Designing a nanobody against a DUF3224 domain-containing protein

A tryptophan on one of the target's strands offers a binder its broad, flat ring. The site around it includes other hydrophobic side chains, a histidine and a loop rich in charged residues. The target is a DUF3224 domain-containing protein, possibly just one domain of it, and the binder is a nanobody. All structures and binding effects here come from computation, not measurement.

Target sequence: MDTTETITARFEVTGWDPEPLAGLDGDWVGAIVMRKRYTEGLVGESVAHFVSSGTEEGGRGYLAAERVTGALPDGRNGSFTVHHGALQHPDDPSAFGYIVPGTGTGDFAAFRGEARILHDERGPFFVLSLAG

Starting nanobody: QVQLVETGGGLVQAGGSLRLSCVASGGSFRTPRSGWFRQAPGKERDFVAGINNVYFATYYQDSVKGRFTISRDNAKNTVYLQMNSLKPEDTAVYYCKATVLYKDNPGYPEDVWGRGTLVTVSS

Folding the sequences together gives this model.
């Protein structure tokens, strides 16, 4: 009943393209299209649309919508959308992420749950905690 | 070709501090992540600290948590390692590493290493 499937998916950033924001007055927010290659735990790729604000000295924050397409070692394949974001502030370093329910395709059609980005010496990875 | 150059190493007494700098230069590039590694005589190169510029994350080897701080100045393409409360076991050659995306070769990130800077902590 309480068994939650967990997927650990390593990735590398393979593209980083600034994107103009329509109607922007000033430079309080920037946008980037990022591409990722997933190499372990899920093999595939993604496109992520980031918006971010702040400075390195005064704190930073981002929000992203990311479309992941790939396959698991057990043969399941498909796509799904993740919303995620984080703050980088000395007194409030917080982060969130979730698979957007109903956005999955193929074997991932029912995917929903938490999506967290963690880091170790080998670099970044998603931990997807799928809800039943 | 991006080159990484470390500076700031030297001899320091136990309990002291040093700040290492790693300047990246050469062409048009992005650095999604950077880090510091160290190699003591006769040992393998070990991870020390890392910074991810995409996710605003810093992460540390357990033995340096609370003593070392990694940071970055994007305008100068420079990554720093502030080392406080140094111990003799911190003696090593410290290497900067960055994962680099070249604007003219997207899709092919490359790991680049600096030449290293020696830190000696005397008791």
């Amino acid at each position: 009943m309480d068994t939650t499937e967990t997927i650990t998916a390593r990735f590398e950033v393979t593209g980083w393209d600034p994107e103009p924001l329509a109607g922007l007055d000033g430079d309080w927010v920037g946008a980037i299209v990022m591409r990722k290659r997933y190499t372990e735990g899920l093999v595939g790729e993604s496109v992520a649309h980031f918006v971010s604000s702040g400075t390195e000295e005064g704190g930073r924050g981002y929000l992203a919508a990311e479309r992941v397409t790939g396959a698991l070692p057990d043969g399941r394949n498909g796509s799904f959308t993740v919303h995620h974001g984080a703050l980088q502030h000395p007194d409030d370093p917080s982060a969130f992420g979730y698979i957007v329910p109903g956005t999955g395709t193929g074997d991932f059609a029912a995917f929903r749950g938490e999506a967290r980005i963690l880091h170790d010496e080998r670099g970044p990875f998603f931990v997807l905690s799928l809800a039943g | 070709q991006v080159q990484l150059v470390e500076t700031g190493g030297g001899l320091v007494q136990a309990g002291g501090s040093l700040r290492l700098s790693c300047v990246a230069s050469g062409g048009s590039f992005r650095t999604p992540r950077s880090g510091w590694f160290r190699q003591a005589p006769g040992k393998e190169r070990d991870f020390v600290a890392g910074i991810n510029n995409v996710y605003f994350a810093t992460y540390y080897q357990d033995s340096v948590k609370g003593r070392f701080t990694i940071s970055r100045d994007n305008a100068k393409n420079t990554v720093y390692l502030q080392m406080n409360s140094l111990k003799p076991e911190d003696t090593a050659v410290y290497y900067c590493k960055a994962t680099v995306l070249y604007k003219d070769n997207p899709g092919y990130p490359e790991d680049v290493w600096g030449r290293g800077t020696l830190v000696t902590v005397s008791s």

Numbering runs sequentially along each chain, with no antibody scheme. In the starting model, the binder's CDR1 lies against target V13, W16 and P18, CDR2 spreads from W16 to H119, and CDR3 runs along V13 to G15. Each trial mutates the binder and is compared with the parent sequence, the best design up to that point.

Trial 1. Q: With Y55->R and F56->Q in CDR2, is predicted binding stronger or weaker? A: Much weaker. In the parent, Y55 packs against target F11, F50, Y62, I117 and H119 and hydrogen-bonds to K36, while F56 rests on target R60, G61, Y62 and Q88. The variant has no reliable pose. Replacing both rings with polar chains plausibly costs hydrophobic packing, but the mutations cannot be judged separately.

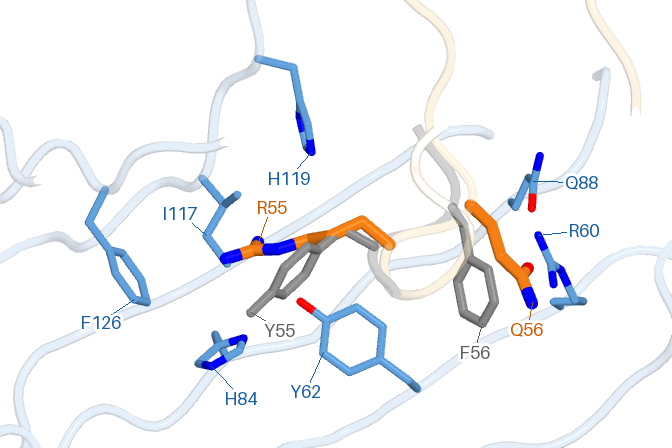
Y55->R and F56->Q overlaid on the parent's pose, with old side chains gray, new ones orange and target residues, including R60, Y62 and H119, blue. The close-ups each come from a single predicted structure, whose polar contacts are dashed; the description keeps to bonds found in a majority of the models.

Trial 2. Q: Would V54->P in CDR2 strengthen the modelled grip on the target? A: No, predicted binding stays roughly where it was. Valine touches target W16, M34 and F50. Proline, also small and nonpolar, keeps M34 and F50 and trades W16 for target I32, while binder Y55 loses its contact with H119. The exchange appears about even, and the parent is kept.

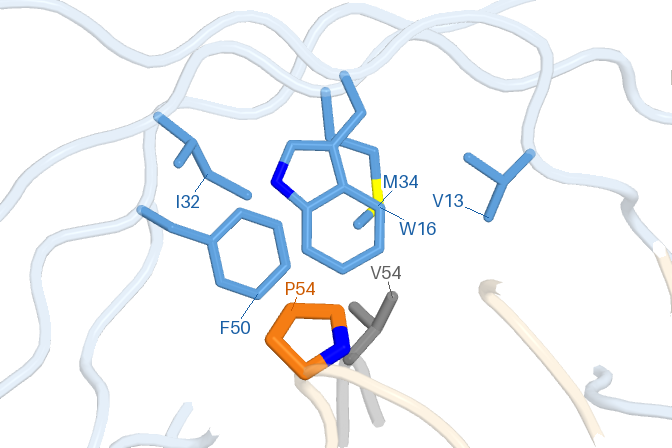
V54->P with target W16, I32, M34 and F50.

Trial 3. Q: Does Y55->D raise, lower or preserve predicted binding? A: It lowers it sharply. Aspartate is short and charged, so it cannot reproduce tyrosine's broad packing against target F11, F50 and I117. No dependable pose emerges to show what it does instead, and the parent stands.

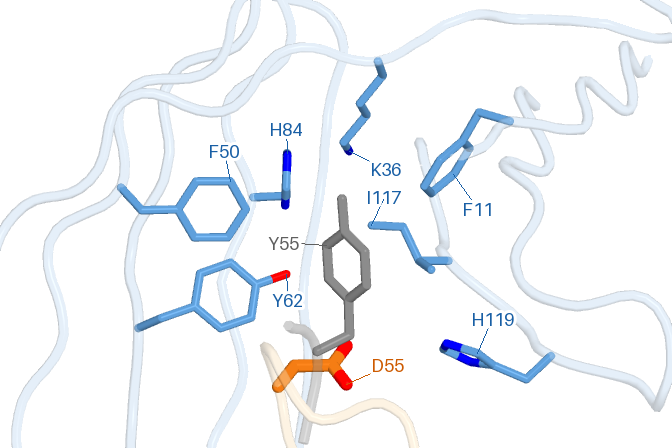
Y55->D overlaid on the parent's pose, with target F11, K36, F50, Y62 and H119.

Trial 4. Q: With P32->I in CDR1 and G107->R in CDR3, is computed binding stronger or weaker? A: Much stronger, and this variant becomes the parent sequence. Isoleucine touches target V13 and W16, as proline does. Arginine gives up glycine's backbone hydrogen bonds to target T14 and R37 and sits near the like-charged target R35. Elsewhere, binder R33 gains packing on target P124, and binder D73 approaches target E56, another like charge. These contacts do not explain the gain, and neither mutation can be credited alone.

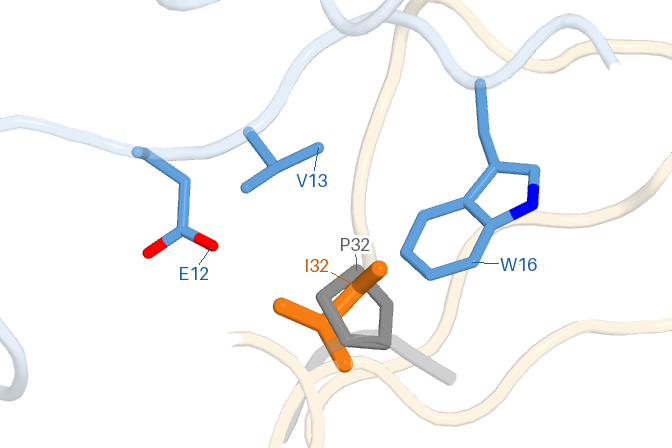
P32->I with target E12, V13 and W16.

Trial 5. Q: Would V54->P strengthen the modelled grip of this parent? A: No, it is predicted to weaken it greatly. Proline keeps valine's contacts with target W16, M34 and F50, and binder N53 gains one with W16, so the contacts do not account for the loss. Proline restricts the backbone, which this parent may tolerate less well than the starting design does. Valine stays.

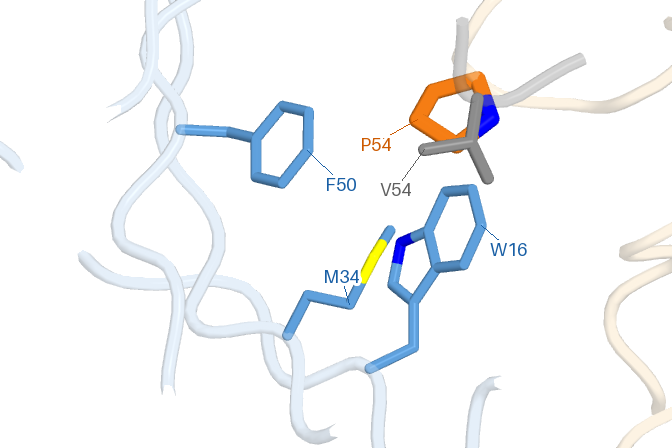
V54->P with target W16, M34 and F50.

Trial 6. Q: Do V54->I and Y59->H, both in CDR2, raise, lower or preserve predicted binding? A: They lower it substantially. Isoleucine still meets target W16, M34 and F50, and histidine, like tyrosine, lies against target H119 and D120. Binder I32, however, loses touch with W16. The extra bulk at 54 or the smaller ring at 59 could be responsible, and neither is kept.

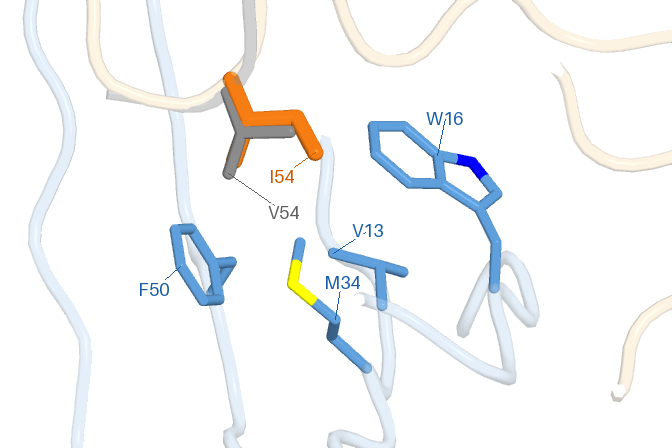
V54->I with target V13, W16, M34 and F50.

Trial 7. Q: Is the Y59->R variant's expected binding stronger or weaker? A: Far weaker. Tyrosine packs against target H119 and D120, and with arginine the model finds no trustworthy pose. A positive charge might seem suited to the acidic D120, but a flexible chain probably makes a poor substitute for the flat ring.

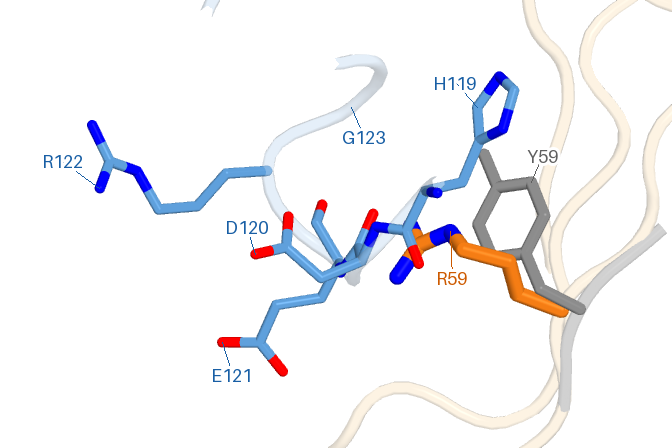
Y59->R overlaid on the parent's pose, with target H119, D120 and E121.

Trial 8. Q: Would R33->E in CDR1 strengthen the computed grip? A: No, it weakens the predicted grip severely. In the parent, R33 forms a salt bridge with target E12 and packs on G123 and P124. Glutamate loses all of this and only grazes target H119, while binder N74 loses its hydrogen bond to target E56. The likely cause is that a shorter, negative side chain can neither pair with E12 nor reach as far.

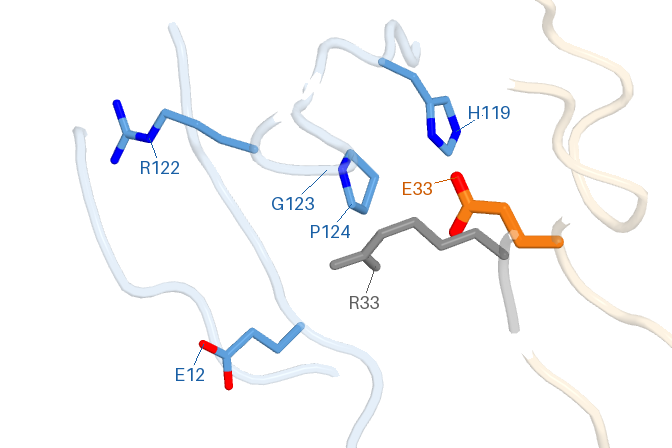
R33->E with target E12, H119, G123 and P124.

Trial 9. Q: Does Y55->F raise, lower or preserve modelled binding? A: It lowers it greatly, leaving no reliable pose. Phenylalanine keeps the ring but lacks the hydroxyl, the probable partner in tyrosine's hydrogen bond to target K36. This suggests that hydrophobic packing alone is not enough here.

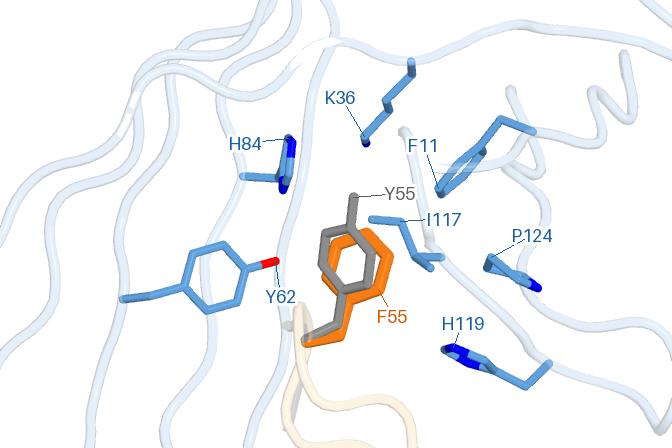
Y55->F overlaid on the parent's pose, with target F11, K36, Y62 and H119.

Trial 10. Q: With Y55->M, is predicted binding stronger or weaker? A: Much weaker, and the model cannot place the binder with confidence. Methionine could in principle suit target F11, F50 and I117, but it is flexible and cannot stand in for tyrosine's hydroxyl. The result agrees with the inference from phenylalanine.

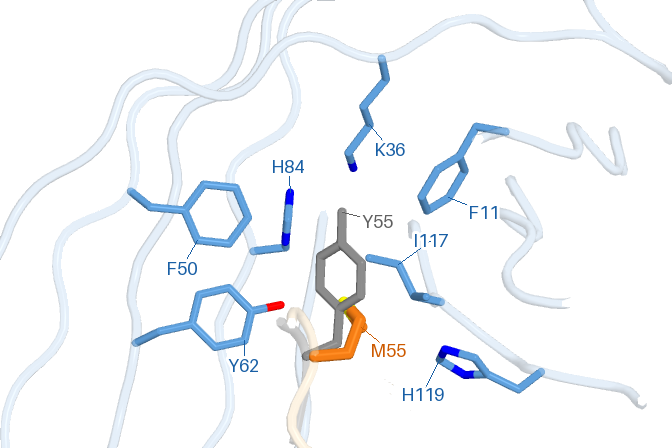
Y55->M overlaid on the parent's pose, with target F11, K36, F50 and I117.

Trial 11. Q: Would R30->W in CDR1, together with Y59->S, strengthen the modelled grip? A: No, the predicted grip is far weaker. The parent's R30 lies against target W16, and its Y59 against H119 and D120, whereas the variant has no settled pose. Serine removes the ring at 59, which may be enough to explain the loss, so the effect of tryptophan remains unknown.

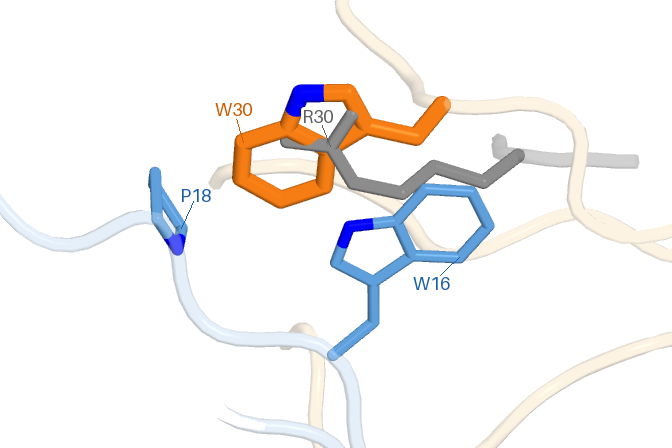
R30->W with target W16 and P18.

Trial 12. Q: Do Y59->E and the CDR3 mutation L101->Y raise, lower or preserve expected binding? A: They lower it sharply, with no dependable pose. Glutamate would replace a ring with a negative charge beside target D120. Tyrosine would add bulk where leucine fits against target V13 and G15. Either could hurt, and this trial does not separate them.

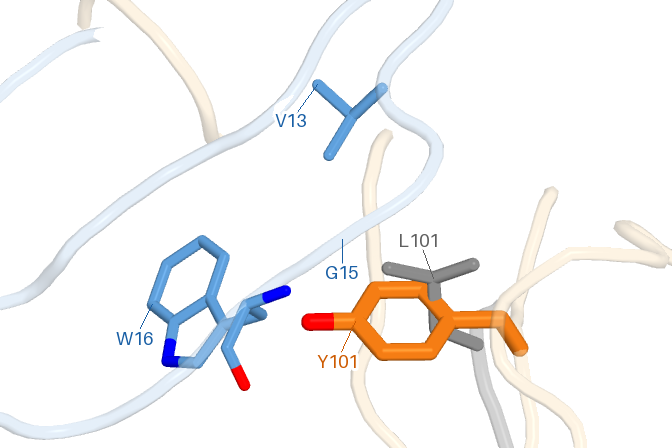
L101->Y overlaid on the parent's pose, with target V13, G15 and W16.

Trial 13. Q: With Y55->E and R107->P, is computed binding stronger or weaker? A: Much weaker, without a credible pose. Glutamate gives up tyrosine's ring packing. Proline removes the positive charge near target R35, but also constrains the CDR3 backbone. Because they come together, the loss cannot be assigned to either.

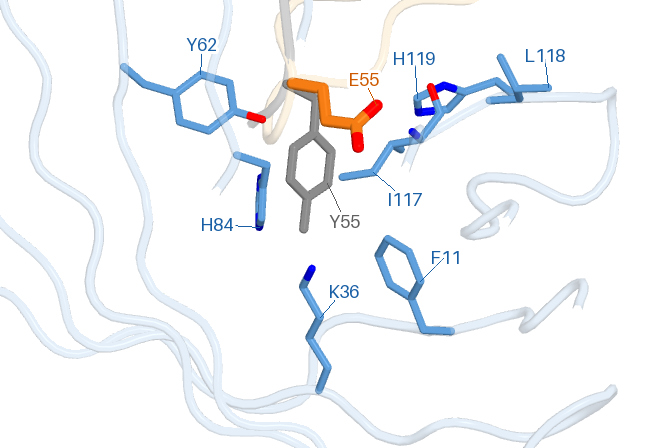
Y55->E overlaid on the parent's pose, with target F11, K36, Y62 and H119.

Trial 14. Q: Would Y59->Q strengthen the modelled grip? A: No, it is predicted to weaken it greatly, and the binder's placement becomes uncertain. Glutamine is neutral, so charge alone cannot explain the losses at this position. The more consistent inference is that target H119 and D120 suit tyrosine's large, flat ring.

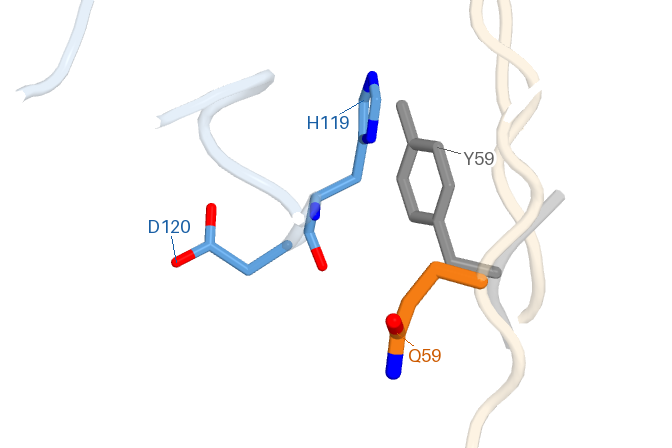
Y59->Q with target H119 and D120.

Trial 15. Q: Does Y55->D raise, lower or preserve the predicted binding of this parent? A: It raises it, and the variant becomes the parent sequence. Aspartate gives up packing on target F11, F50 and I117 and the hydrogen bond to K36. It still touches Y62 and now hydrogen-bonds to H119, while binder N52 loses its own bond to that histidine. A polar anchor may therefore serve in place of the ring. The same mutation scores far worse in trial 3, so its benefit appears to depend on I32, R107 or both, in a way the contacts do not explain.

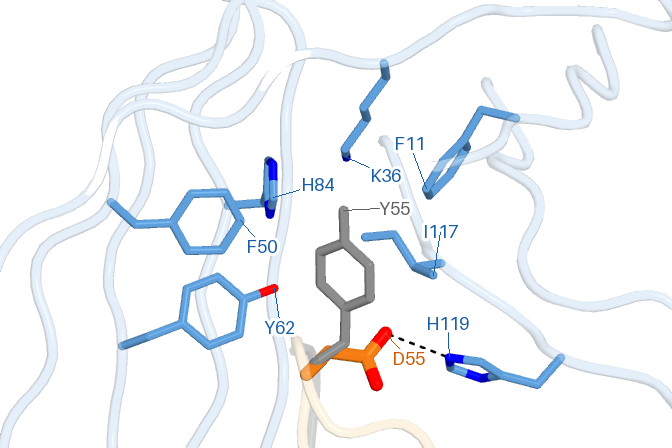
Y55->D with target F11, K36, Y62 and H119.

The best design overall carries P32->I, Y55->D and G107->R. It has a confidently modelled interface and is predicted to bind far better than the starting nanobody.

Final sequence: QVQLVETGGGLVQAGGSLRLSCVASGGSFRTIRSGWFRQAPGKERDFVAGINNVDFATYYQDSVKGRFTISRDNAKNTVYLQMNSLKPEDTAVYYCKATVLYKDNPRYPEDVWGRGTLVTVSS

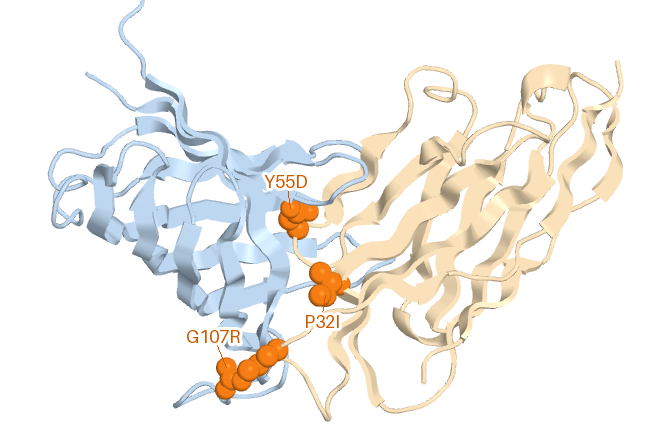
The final complex, with the target pale blue, the binder pale orange and the side chains that differ from the start as orange spheres.

The predictions favor a binder whose CDR2 spans the target from W16 to H119. Valine at 54 suits the hydrophobic W16, M34 and F50, and tyrosine at 59 suits H119 and D120. Phenylalanine at 56 covers R60, G61, Y62 and Q88, although it is never tested alone. In CDR1, the long, positive R33 pairs with target E12.

Position 55 appears to need a hydrogen-bonding side chain of the right shape: tyrosine reaching target K36 or, with binder I32 and R107 present, aspartate reaching H119. The computed support for I32 and R107 applies to them as a pair. The models argue against a negative charge at 33, a purely hydrophobic residue at 55, any of the tested replacements for Y59, and proline at 54 once that pair is in place.